User: The target is a four helix bundle protein from Imperialibacter: MKHNFEKLNIWQEAVDLAVEVCLEVDNSRNFALKDQLTRSSISVPSNIAEGCERQTPKEFSRFLNISGGSAGEVRTQLIIAKRINQIDESKADSLVDRYRKLSSQIYAFKKKLEV

The starting antibody Fv, numbered sequentially along its heavy (HC) and light (LC) chains, is: VH: EVQLVESGGGLIQPGGSLRLSCVVSGFTRFYRAMSWIRQAPGKGLEWVSVITAEGETDYADSVKGRFTISRDSSQNTLYLQMNSLRAEDTAVYYCARMGFTDPAWGQGTLVTVSS VL: DIQMTQSPSPLSASVGDRVTITCQASQDIGNLLNWYQQKPGKAPKLLIHDATPLEAGVPSRFSGSGSGTDFTFTISSLQPEDIATYYCQQNFIVEATFGGGTKVEIK

Reply: Every structure and effect discussed here is predicted, and none comes from a binding measurement.

User: What does HC Pro103→Tyr + LC Gly30→Ala do?

Reply: Predicted binding is stronger, so this variant becomes the template for further swaps. LC Gly30 only grazes the target's Lys112, whereas alanine's methyl group rests against both Ala108 and Lys112. HC position 103 has no lasting contact before or after. The added packing is a plausible cause, but neither swap is tested alone.

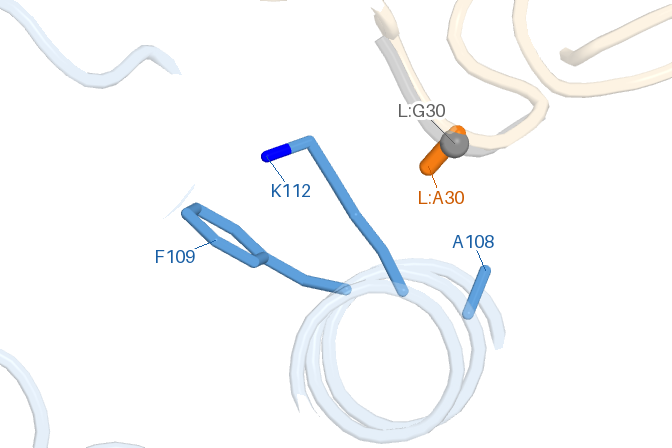
LC Gly30→Ala beside target Ala108, Phe109 and Lys112, with the old side chain gray, the new one orange and target residues blue. In every panel, a dashed line is a polar contact in that particular model; only those that persist from model to model count as bonds in the text.

User: And HC Arg29→Phe + HC Arg32→Lys + HC Thr101→Ser + LC Val94→Ile?

Reply: Predicted binding is about the same, and the template stays. Three swaps are conservative: HC Lys32 keeps the salt bridges to target Asp16 and Glu20, HC Ser101 keeps the hydrogen bonds to target Glu13 and Arg98 with less packing, and LC Ile94 meets target Lys7 and Gln12 as valine does. HC Phe29 loses arginine's contact with target Leu23.

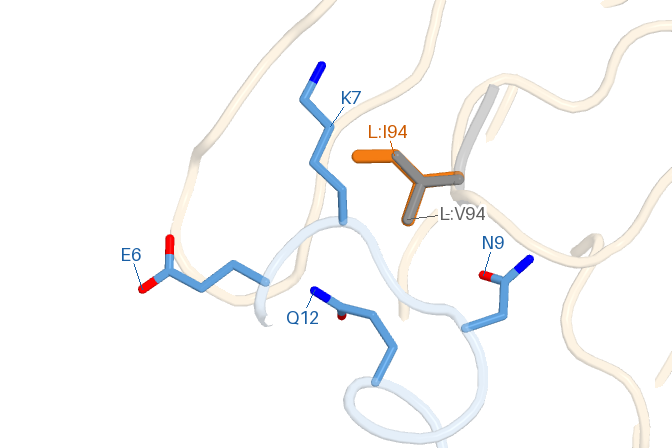
LC Val94→Ile near target Lys7 and Gln12.

User: What about HC Asp58→Ala + HC Phe100→His + LC Asp50→Tyr + LC Val94→Glu?

Reply: This is expected to be a much weaker binder. HC Ala58 gives up salt bridges to target Lys2 and Lys7, and LC Tyr50 loses the hydrogen bond to target Gln105. HC His100 gains hydrogen bonds to target Glu13 and Asp16, and LC Glu94 replaces HC Glu54 in bonding to target Gln12, apparently without making up the difference.

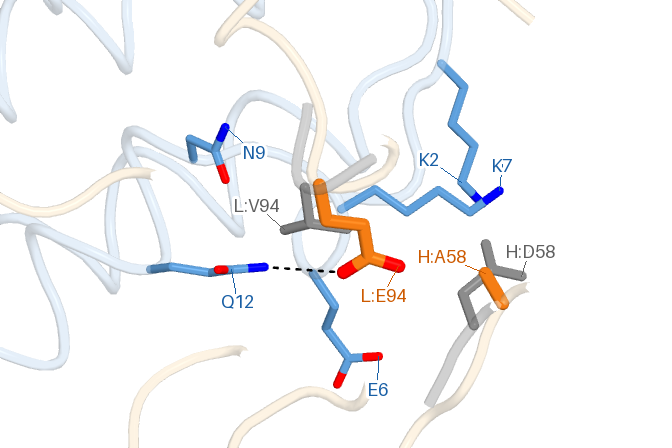
LC Val94→Glu and HC Asp58→Ala with target Lys2, Lys7 and Gln12.

User: How does HC Gly99→Pro + LC Asp28→Glu + LC Asp50→Gly + LC Glu55→Ile fare?

Reply: It is predicted to weaken binding. LC Gly50 has no side chain to bond with target Gln105, and LC Glu28 largely lets go of target Lys112. The other two positions lose only marginal contacts, though proline may constrain CDR-H3, where HC Thr101 drops its hydrogen bond to target Glu13.

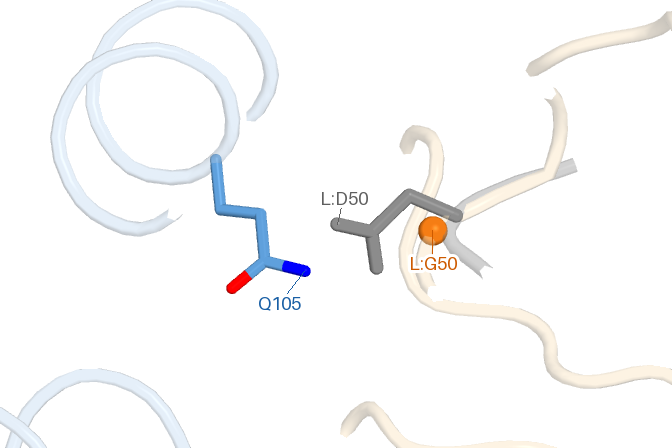
LC Asp50→Gly opposite target Gln105.

User: And HC Thr52→Trp + HC Thr101→Val + LC Asp50→Glu + LC Phe92→Tyr?

Reply: Predicted binding is far weaker. Valine lacks the hydroxyl of HC Thr101, and the hydrogen bonds to target Glu13 and Arg98 disappear. HC Trp52 trades target Gln12 for Lys2, while nearby HC Glu54 disengages. Both LC swaps preserve their contacts, which casts suspicion on the HC swaps.

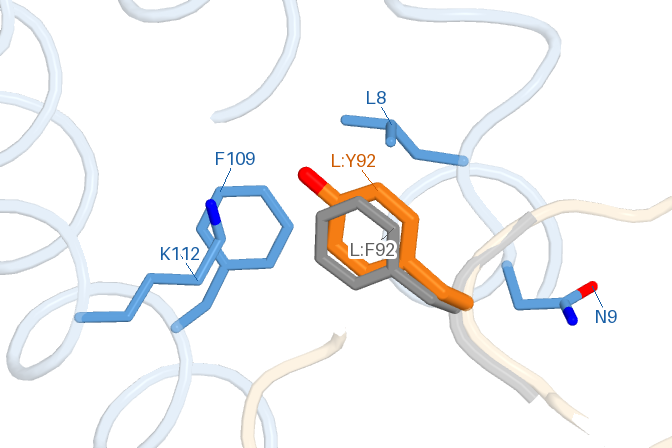
LC Phe92→Tyr among target Leu8, Phe109 and Lys112.

User: What happens with HC Glu54→Leu + LC Asp50→Glu?

Reply: The pair is predicted to weaken binding. HC Leu54 still lies against target Trp11 and adds Glu6, but cannot hydrogen-bond to Gln12. The longer LC Glu50 touches target Gln105, this time without a hydrogen bond. Either loss could contribute.

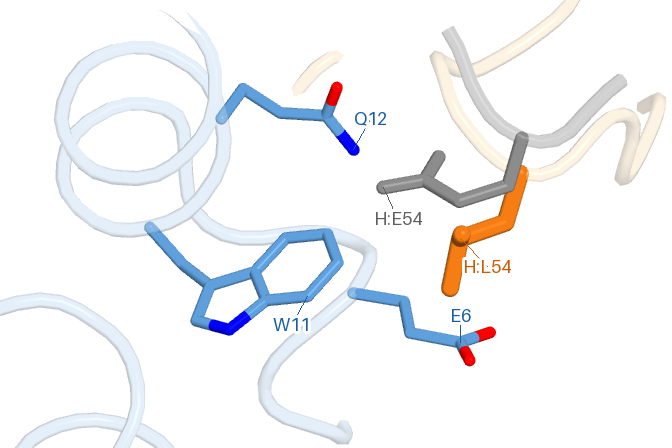
HC Glu54→Leu near target Glu6, Trp11 and Gln12.

User: And HC Arg32→Lys + LC Asp50→Ser?

Reply: A weaker binder is expected. HC Lys32 retains arginine's salt bridges, while LC Ser50 hydrogen-bonds to target Gln105 but no longer fits closely against it. Since the lysine also appears in a neutral variant, the smaller, uncharged serine is the likelier cause.

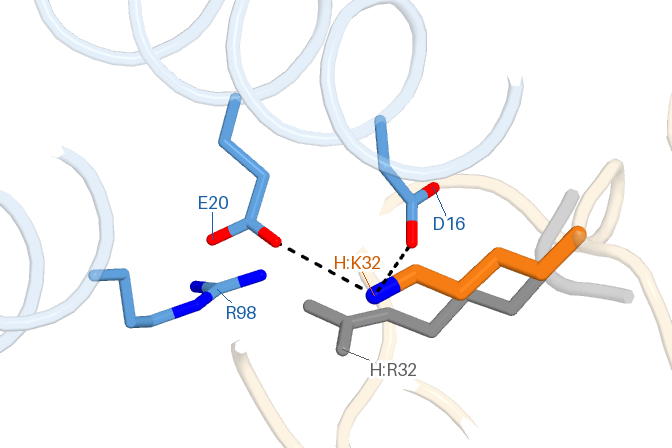
HC Arg32→Lys with target Asp16, Glu20 and Arg98.

User: What about HC Ala53→Gly + HC Phe100→Ile + LC Ile93→Leu + LC Val94→Ile?

Reply: Predicted binding hardly moves, so the template is kept. LC positions 93 and 94 bond to target Asn9 and Lys7 through their backbones, which may explain why similar side chains serve. HC Ile100 keeps target Glu13 and adds Asn9 and Gln105, while HC position 53 remains peripheral.

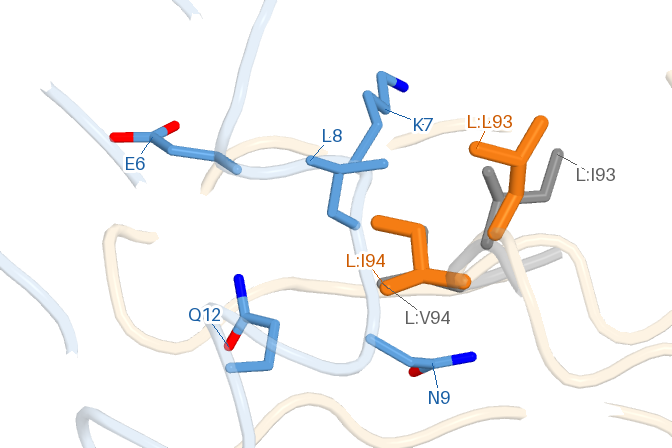
LC Val94→Ile and LC Ile93→Leu beside target Lys7, Asn9 and Gln12.

User: And HC Glu54→Asp + HC Phe100→Ile?

Reply: Again, predicted binding is essentially unchanged. The shorter HC Asp54 loses target Trp11 and Gln12, while HC Ile100 extends its contacts from target Glu13 to Asn9, Ile10 and Gln105. Gain and loss may cancel, or both may matter little.

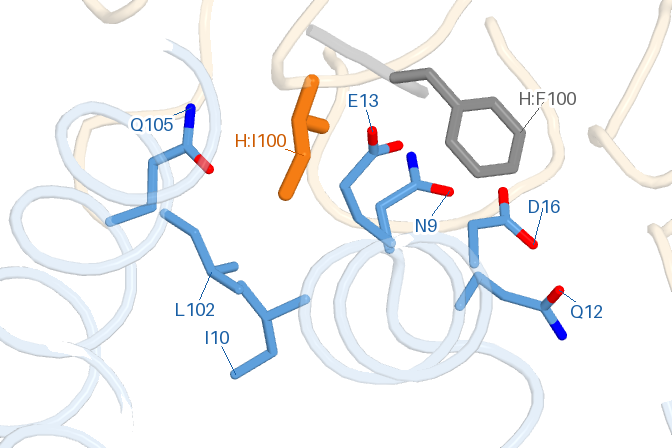
HC Phe100→Ile among target Asn9, Ile10, Glu13 and Gln105.

User: How about HC Glu54→His + HC Phe100→Tyr + LC Asp28→Ser + LC Ile93→Asn?

Reply: These swaps are predicted to weaken binding greatly. HC His54 loses the hydrogen bond to target Gln12, LC Asn93 loses packing against target Lys7, and LC Ser28 removes a negative charge beside target Lys112. HC Tyr100 reaches further, to target Arg98, Lys101, Leu102 and Gln105, so the contacts explain the drop only partly.

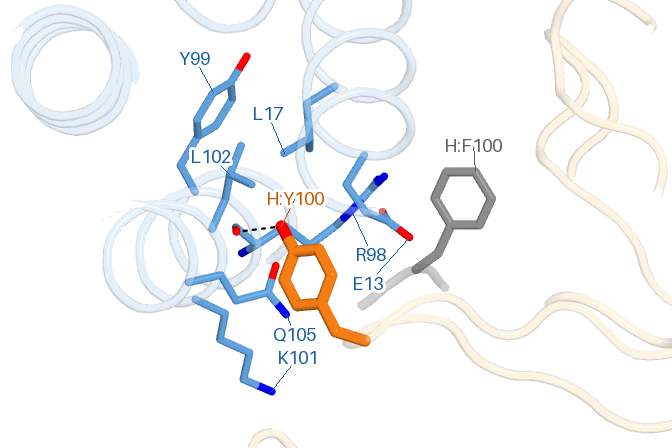
HC Phe100→Tyr with target Glu13, Arg98, Lys101, Leu102 and Gln105.

User: And LC Asp50→Lys + LC Phe92→Trp?

Reply: Predicted binding is much weaker. LC Trp92 loses target Leu8 and the backbone hydrogen bond to Asn9, suggesting that its double ring is too bulky. LC Lys50 reverses the charge and moves its hydrogen bond from target Gln105 to Ser104.

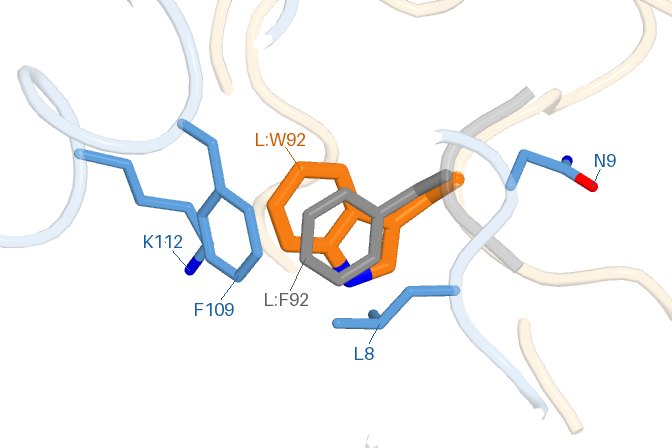
LC Phe92→Trp beside target Leu8, Asn9, Phe109 and Lys112.

User: What does HC Arg32→Lys + HC Ala33→Pro + HC Thr52→Tyr + LC Leu32→Phe do?

Reply: It is predicted to strengthen binding and becomes the new template. LC Phe32 keeps target Gln105 and reaches Ile10 and Phe109, nonpolar partners that suit an aromatic ring. HC Lys32 shifts its salt bridging from target Asp16 and Glu20 to Glu13, away from the like-charged Arg98. HC Pro33 settles against target Gln12 as HC Tyr52 leaves it for Lys2. No swap can be credited alone. HC Glu54 loses target Trp11 and Gln12, so those contacts seem dispensable.

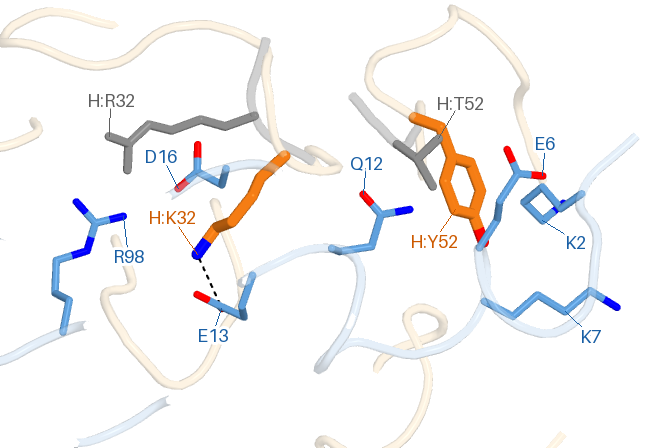
HC Arg32→Lys and HC Thr52→Tyr with target Lys2, Gln12, Glu13, Asp16 and Arg98.

User: And HC Phe27→Glu + LC Asp28→Trp?

Reply: This is expected to be a far weaker binder than the new template. HC Glu27 puts a negative charge near target Glu20, and HC Arg97 loses its salt bridge to target Asp16. LC Trp28 adds target Phe109 and Leu113 but removes the acid beside Lys112. Poorer charge matching may outweigh the extra surface.

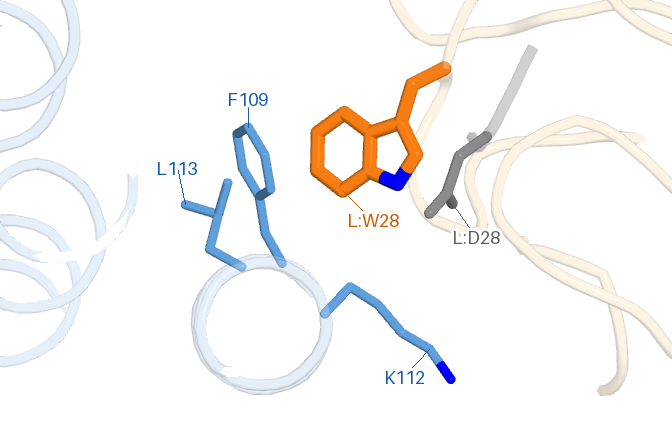
LC Asp28→Trp near target Phe109, Lys112 and Leu113.

User: What about HC Glu56→Tyr + HC Gly99→Lys + HC Phe100→Ala + LC Ile93→Thr?

Reply: Predicted binding is weaker. In this template HC Phe100 spans two target helices, touching Asn9, Ile10, Glu13, Lys101, Leu102 and Gln105, and alanine forfeits nearly all of that. HC Tyr56 loses glutamate's salt bridge and hydrogen bond to target Lys2. A new bridge from HC Lys99 to target Glu13 seems insufficient, while LC Thr93 keeps its backbone bond.

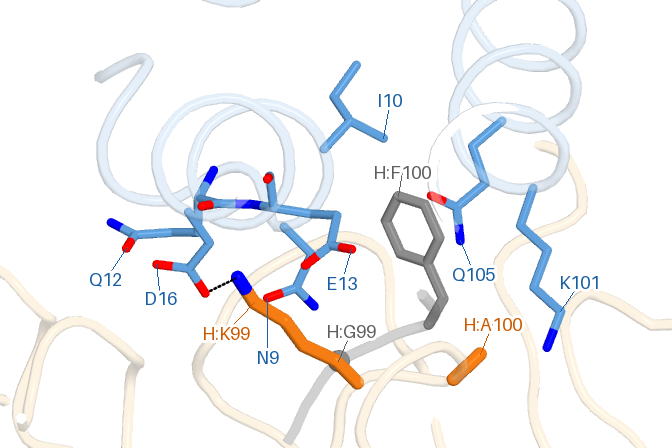
HC Phe100→Ala and HC Gly99→Lys among target Ile10, Glu13, Lys101 and Gln105.

User: And LC Glu55→Asp + LC Phe92→Ile?

Reply: Predicted binding holds about level, and the template stands. LC Ile92 loses target Leu8 but keeps Phe109, Lys112 and, unlike tryptophan, the backbone bond to Asn9, hinting that this bond matters more than Leu8. LC position 55 gives up only a faint contact with target Lys101.

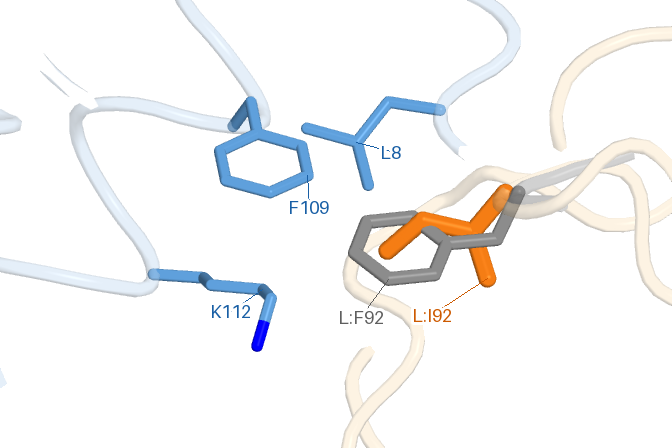
LC Phe92→Ile beside target Leu8, Phe109 and Lys112.

User: Which design is best overall?

Reply: The template carrying HC Arg32→Lys + HC Ala33→Pro + HC Thr52→Tyr + HC Pro103→Tyr + LC Gly30→Ala + LC Leu32→Phe. Its interface is confidently modelled, and its predicted binding is much stronger than the starting design's.

Its sequence is: VH: EVQLVESGGGLIQPGGSLRLSCVVSGFTRFYKPMSWIRQAPGKGLEWVSVIYAEGETDYADSVKGRFTISRDSSQNTLYLQMNSLRAEDTAVYYCARMGFTDYAWGQGTLVTVSS VL: DIQMTQSPSPLSASVGDRVTITCQASQDIANFLNWYQQKPGKAPKLLIHDATPLEAGVPSRFSGSGSGTDFTFTISSLQPEDIATYYCQQNFIVEATFGGGTKVEIK

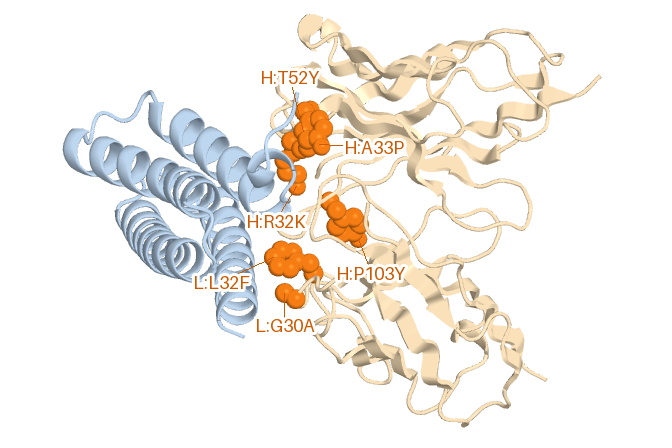
The final complex, with the target pale blue, the binder pale orange and side chains that differ from the start as orange spheres.

User: What does this target want from a binder?

Reply: The predictions favor nonpolar packing around target Ile10, Gln105, Phe109 and Lys112: phenylalanine at LC 32, alanine at LC 30, and phenylalanine or isoleucine at HC 100 and LC 92. They also favor LC 91–94 backbone bonds to target Lys7 and Asn9, a hydroxyl at HC 101 for target Glu13 and Arg98, positive charges at HC 32 and 97 facing target Glu13 and Asp16, and acids at HC 56 and LC 28 near target Lys2 and Lys112.

The swaps come in groups, so these preferences are inferences. The most consistent is LC Asp50 opposite target Gln105, since every variant replacing it has weaker predicted binding. The predictions also argue against tryptophan at LC 92, alanine at HC 100 and an acid at HC 27.